Mutations in a minibinder against a WXG100 family type VII secretion target

The target was a WXG100 family type VII secretion target, with this sequence: MATGLKGMNTEQGRKLATSCTSDAQQILTITKDLTRQLQETEWYGQDADTFRNSWTSQYTKALKQVATALEGASAHLKKEAAAQDQASGA

The starting minibinder had this sequence: MSIEEFKKLIKEFPKRLSSDPLKKFLEFLKKIKSVIESLMSSGYESEELVLALEVVEAEIEVLEKSL

In silico complex, binder last:
């Protein structure tokens, strides 16, 4: 089994986990903000409707998948840090 | 959706939105790429993370050409 956190102590691992969670939350916030700005843009008609629908169904899904991957990494890092603390008596 | 479809969608954003929020998003994406690379260097890897890196790199590429 890999060590899980090559070259990192538990402090560095938890710091990276916090960054992953913060970045995941920020991706979702940016997605929401860009979606709002796109809806507020004075661009109308069938081409605009088609693009906005593609944005909602495809682009936000891709960004949410990035956020989900970062949350999974954060959970993994926290779990590894906790396991290392238990093994070392910290 | 495919990376090519994703690239087509994000090319329309610089045409419709102001550049300031997109430049901040670009800077943020570069931070995300660095975080993902750090995770992989530390030995953590998943298919989800590989796909996330592809999405992030594709968006950086488009935004840098557009901004």
């Amino acid at each position: 089994m890999a060590t899980g956190l090559k070259g990192m102590n538990t402090e560095q691992g938890r710091k990276l986990a916090t960054s992953c969670t913060s970045d995941a939350q920020q991706i979702l916030t940016i997605t929401k903000d860009l979606t709002r700005q796109l809806q507020e843009t004075e661009w109308y008609g069938q081409d605009a409707d088609t693009f906005r629908n593609s944005w909602t169904s495809q682009y936000t899904k891709a960004l949410k998948q990035v956020a989900t991957a970062l949350e999974g990494a954060s959970a993994h890092l926290k779990k590894e840090a906790a396991a290392q603390d238990q093994a070392s008596g910290a | 959706m495919s990376i090519e479809e994703f690239k087509k969608l994000i090319k329309e954003f610089p045409k419709r939105l102001s550049s300031d929020p997109l430049k901040k998003f670009l800077e943020f994406l570069k931070k995300i790429k660095s975080v993902i690379e750090s995770l992989m260097s530390s030995g953590y890897e998943s298919e989800e993370l590989v796909l996330a890196l592809e999405v992030v790199e594709a968006e950086i590429e488009v935004l840098e050409k557009s901004l």

All structures and outcomes here were computed predictions, and none was confirmed by experiment.

The first mutant, I32K, was predicted to diminish binding sharply. On the binder's second helix, I32 had rested against target D23 and L70. With lysine there, the model could not place the binder with confidence, so no new contacts could be read. Although the nearby aspartate might have seemed a natural partner for lysine, the result suggested that this site needed a nonpolar side chain and could not afford to bury a charge.

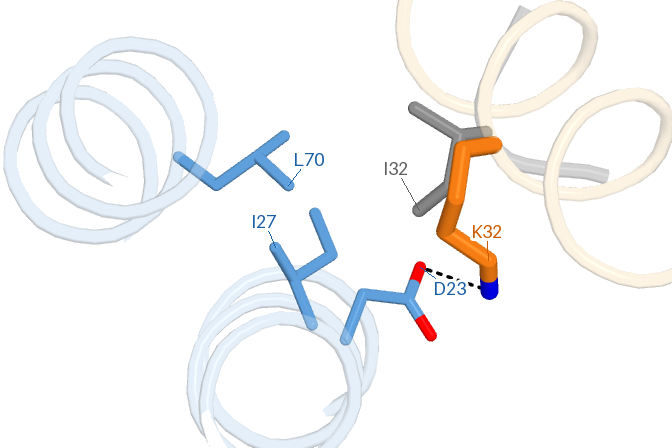
I32K is shown with target D23, I27 and L70, with the old side chain in gray, the new one in orange and target residues in blue. Throughout, dashed lines are the polar contacts of just the one model drawn; the text counts only contacts that most of the models share.

L9Q+I32R greatly underperformed the starting design in silico. L9, on the first helix, had lain against target F51, S54 and Y59, and this mutant also had no reliable pose. Arginine again put a positive charge at binder position 32, which could have been enough to explain the loss. A polar glutamine may also have suited the aromatic patch poorly, but its effect was not isolated.

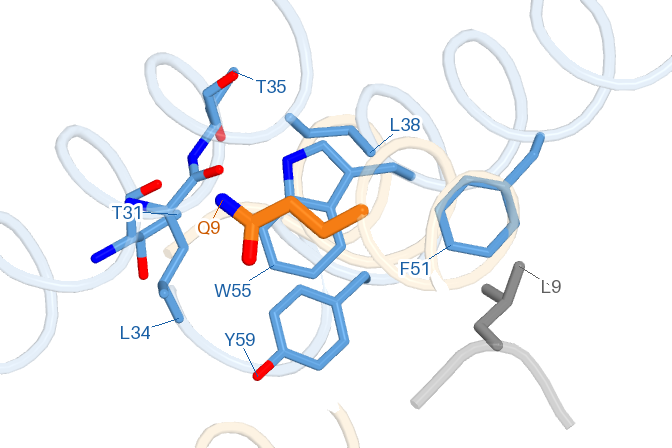
L9Q is shown with the mutant laid onto the earlier design's pose, among target T31, L34, T35, L38, F51, W55 and Y59.

L39V+V55I was predicted to boost binding and became the running best. On the second helix, L39 had reached target L16, C20, A73 and L77, whereas the shorter valine kept only L16 and A73. Meanwhile, binder V35 gained contact with target C20, and binder S38 with target L16. On the third helix, I55 met target A62 and V66 just as valine had. The smaller residue at 39 may have let its helix settle closer, or the larger one at 55 may have filled its space better, but neither could be credited alone.

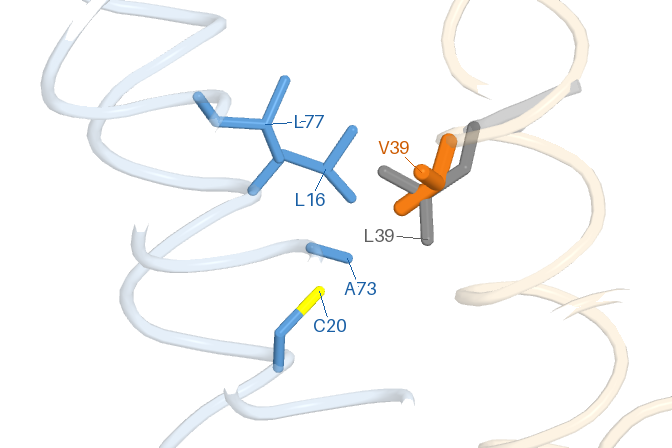
L39V is shown with target L16, C20, A73 and L77.

L49M left predicted binding about the same as that of the running best. L49, on the third helix, had only grazed target A69, while methionine reached both A69 and A73. Elsewhere, binder F13 exchanged target L34 for F51. The longer, flexible side chain fitted against the alanines, but the added contact brought no evident benefit.

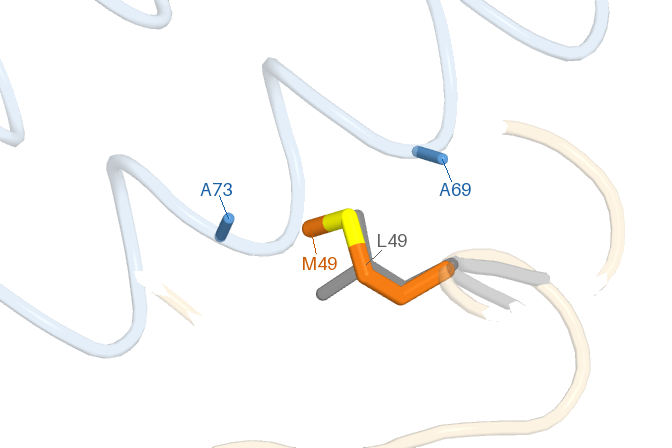
L49M is shown beside target A69 and A73.

With V39I, the model saw little change in the likelihood of binding. Isoleucine kept valine's contacts with target L16 and A73 and added C20, while binder V35 lost C20 and binder I32 regained target L70. The cysteine thus passed from one binder residue to another, which may explain why either branched side chain served. Valine was retained.

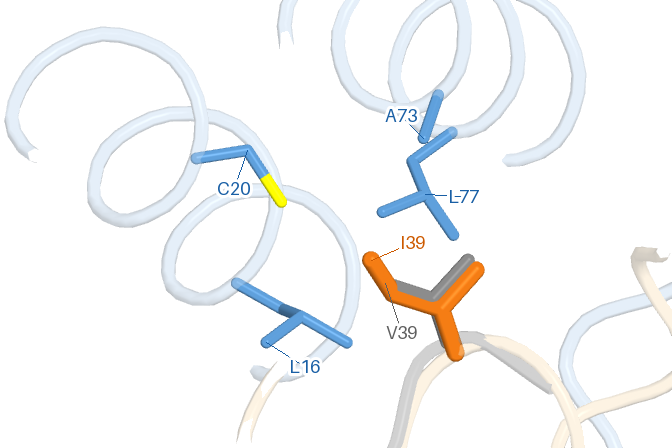
V39I is shown with target L16, C20, A73 and L77.

E59I performed about as well as the running best in silico. On the third helix, binder E59 had leaned against target Y59 and formed a hydrogen bond with it. Isoleucine could not make that bond and only brushed target Y59 and L63, while binder P21 gained contact with target Q37. The hydrogen bond therefore seemed dispensable in this setting, though the glutamate stayed in the design.

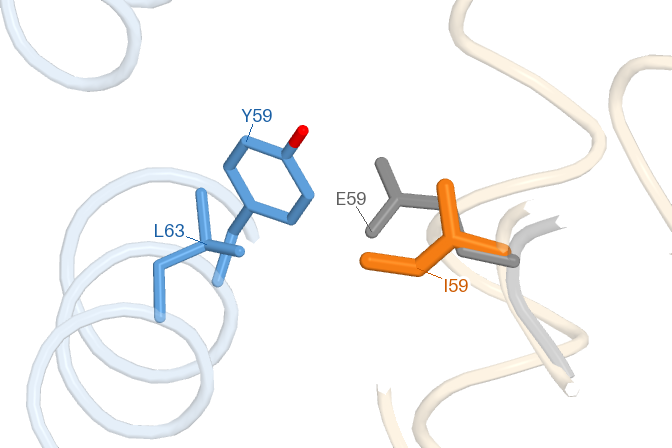
E59I is shown next to target Y59 and L63.

I55L made no appreciable difference to predicted binding. Leucine covered the same target residues as isoleucine, A62 and V66. The two side chains have the same size and differ in branching, so this small nonpolar patch appeared to accept either shape.

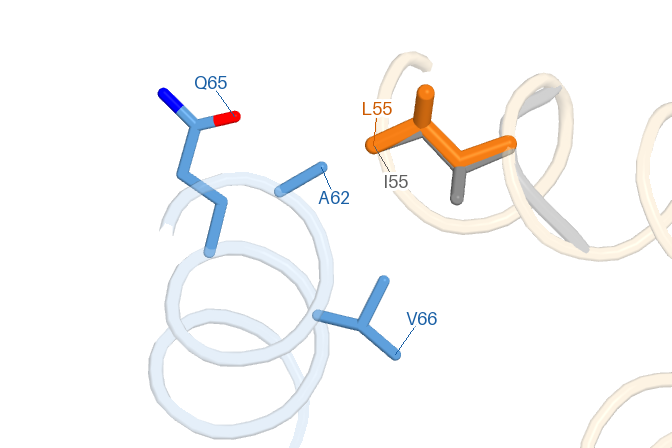
I55L is shown facing target A62, Q65 and V66.

The S41E mutant was expected to bind about as well as the running best. Near the end of the second helix, both serine and glutamate lay at the fringe of target K6, and no salt bridge formed despite the opposite charges. Binder F13 lost its contact with target L34. Position 41 was probably too peripheral for an added charge to matter.

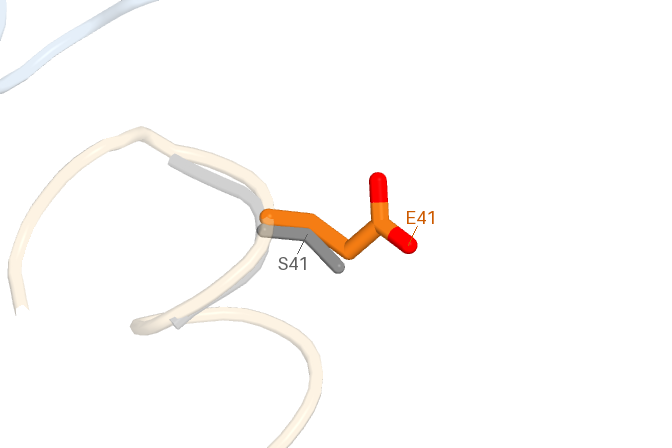
S41E is shown with no target residue close enough to be drawn.

For L9I+R16H, predicted binding was again essentially unchanged. Isoleucine at binder position 9 kept target S54, Q58 and Y59 but lost F51. At the end of the first helix, histidine preserved both the backbone hydrogen bond to target T41 and the contact with target W43 that arginine had made. A bond through the backbone need not depend on the side chain, and either residue can lie against a tryptophan ring, which plausibly explained the tolerance.

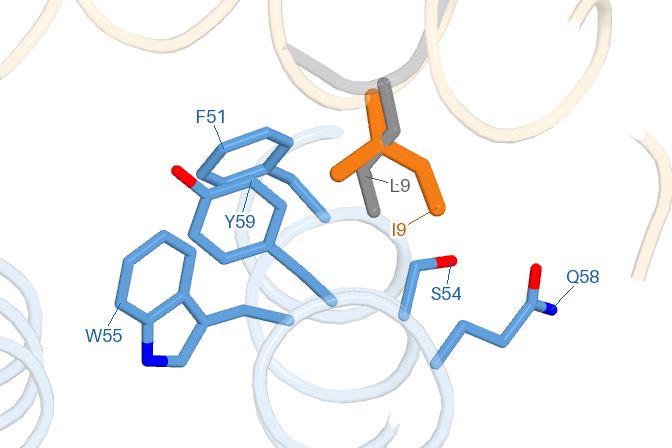
L9I is shown among target F51, S54, W55, Q58 and Y59.

S38E came out level with the running best in silico. On the second helix, glutamate touched target L16 as serine had, and binder F13 shifted from target L34 to F51. The glutamate's methylene groups could presumably rest on the leucine with the charge left in solvent, giving neither gain nor penalty.

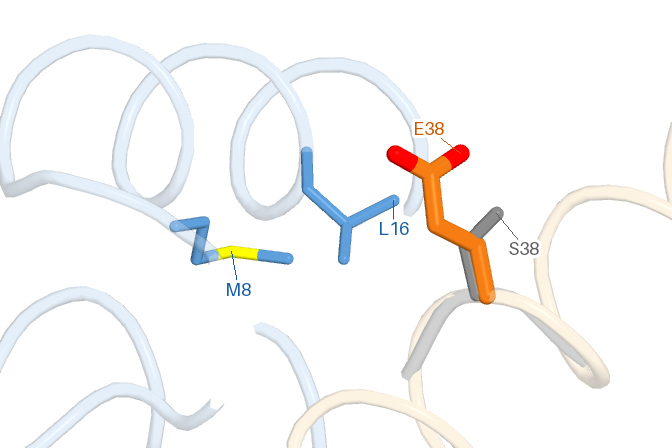
S38E is shown near target M8 and L16.

L49K+I55M was far less likely to bind, by the model. Lysine at binder position 49 met target A73, where leucine had only skimmed A69, and methionine at 55 still contacted target A62 and V66. These contacts did not explain so large a loss. A charge beside the alanines or a longer, more flexible chain at 55 might have been costly, but the two mutations were not tested apart.

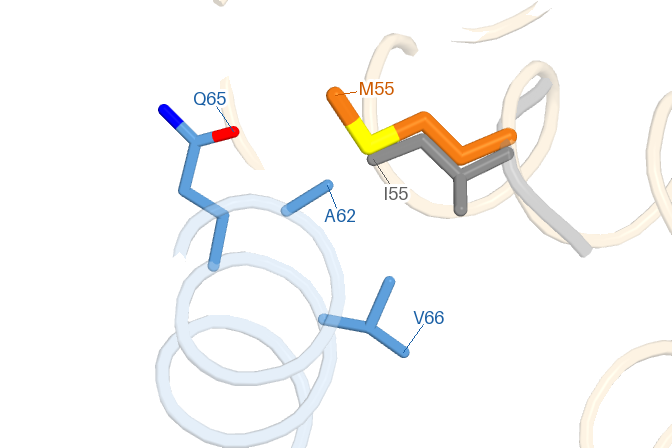
I55M is shown with target A62, Q65 and V66.

F13M outperformed the running best in silico and replaced it. On the first helix, F13 had contacted target L34, W55 and Y59. Methionine kept the two aromatic residues and gave up L34, while binder L17 gained contact with target W55. The phenylalanine's contacts had shifted in several earlier mutants, perhaps a sign of an imperfect fit. A flexible, sulfur-containing chain may have conformed better to the target's rings and left room for binder L17.

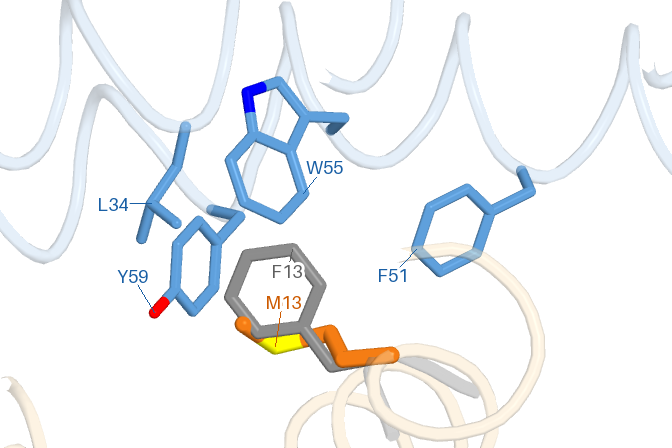
F13M is shown among target L34, F51, W55 and Y59.

With E12R+M13P, predicted binding was much weaker. Binder E12 had lain against target W43 and F51, and binder M13 against target W55 and Y59, but both replacements made only glancing contact with F51. The losses spread along the binder: L9 left target F51, R16 lost its backbone hydrogen bond to target T41, and L17 left target W55. Proline lacks the amide hydrogen that a helix needs, so a distorted first helix was a plausible cause, although the charge reversal at 12 could also have contributed.

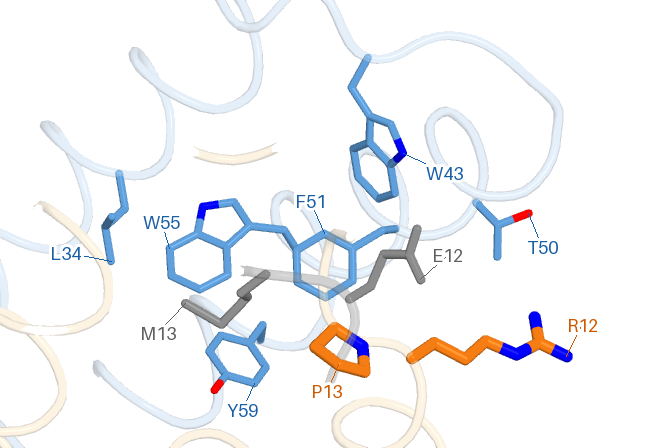
M13P and E12R are shown with target L34, W43, T50, F51, W55 and Y59.

S41A+Y44I had little effect on predicted binding. Alanine, like serine, stayed at the edge of target K6. In the loop after the binder's second helix, Y44 had contacted target A73 and H76, whereas isoleucine met target G4, H76 and L77. One set of contacts seemed to substitute for the other, suggesting that the loop did not require an aromatic ring.

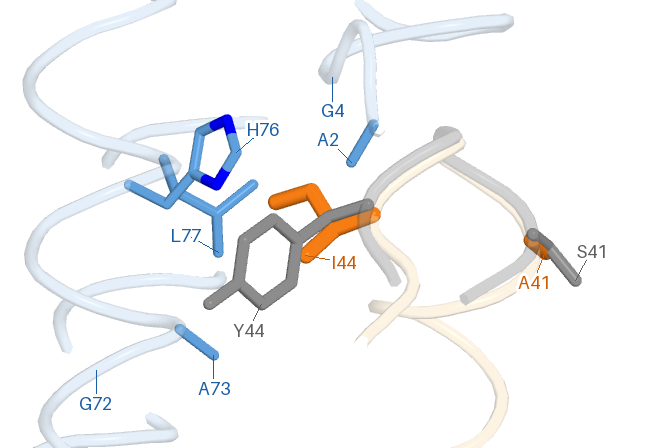
Y44I and S41A are shown with target A2, G4, G72, A73, H76 and L77.

F28Y+A52K was expected to be a far weaker binder than the running best. On the second helix, tyrosine kept phenylalanine's contacts with target D23, Q26, I27 and I30 and added hydrogen bonding to D23, including its backbone. On the third helix, A52 had sat against target V66, and lysine extended to Q65 as well. Binder I55 lost target A62, and binder L9 lost target Y59. The long, charged lysine may have pushed the helices apart, or the tyrosine hydroxyl may have been costly to bury. Whichever was responsible, the new hydrogen bonding did not compensate.

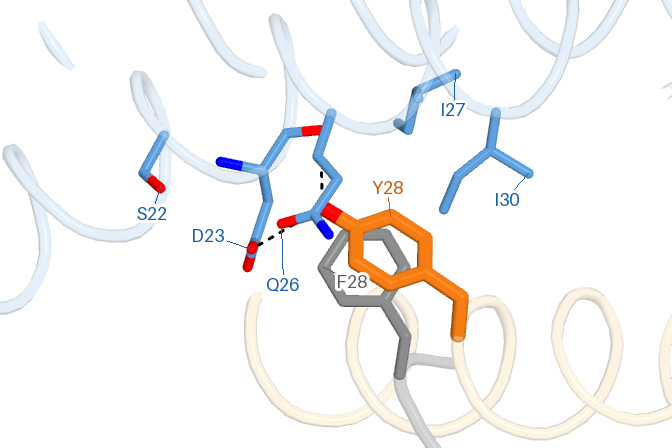
F28Y is shown with target S22, D23, Q26, I27 and I30.

M1V was predicted to boost binding and became the running best. At the binder's N terminus, methionine had touched target Q58, while valine lay against target K61 and A62. The compact side chain may have sat more snugly on the alanine and the nonpolar stem of the lysine.

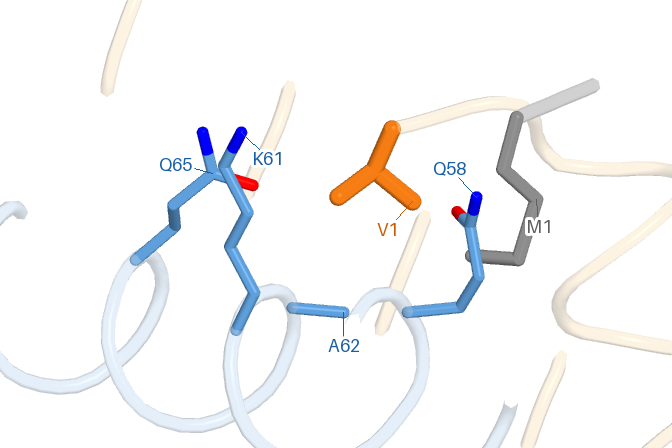
M1V is shown with the old binder laid onto the new pose, beside target Q58, K61, A62 and Q65.

The best design overall carried M1V+F13M+L39V+V55I. It had a confidently modelled interface and was predicted to bind far more strongly than the starting design. Its sequence was: VSIEEFKKLIKEMPKRLSSDPLKKFLEFLKKIKSVIESVMSSGYESEELVLALEIVEAEIEVLEKSL

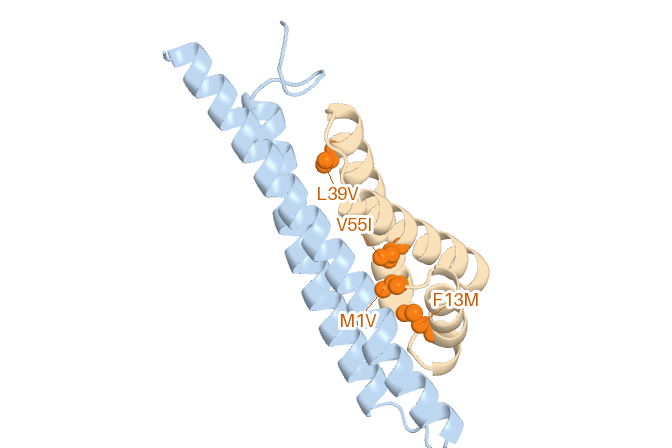
The whole final complex is shown with the target in pale blue, the binder in pale orange and the side chains that differ from the start as orange spheres.

Overall, the predictions favored a largely nonpolar face spread across all three binder helices, where fit mattered more than added contacts. Binder F6, L9, M13 and L17 covered the region around target L38, F51, W55 and Y59, with methionine preferred to phenylalanine at 13 and valine to methionine at the nearby N terminus. Binder F25, F28 and I32 covered target I27, I30 and L34, with binder K31 forming a salt bridge to target D23. Valine or isoleucine suited binder position 39, against target L16 and A73. Binder A52, V56 and an isoleucine or leucine at 55 covered target V66. Binder positions 16, 38, 41, 44 and 59 accepted the substitutions tried without predicted gain.

The clearest thing the predictions disfavored was a positive charge at binder position 32. They also argued for caution with proline in the first helix and lysine at 49 or 52, although each of those was seen only alongside another mutation.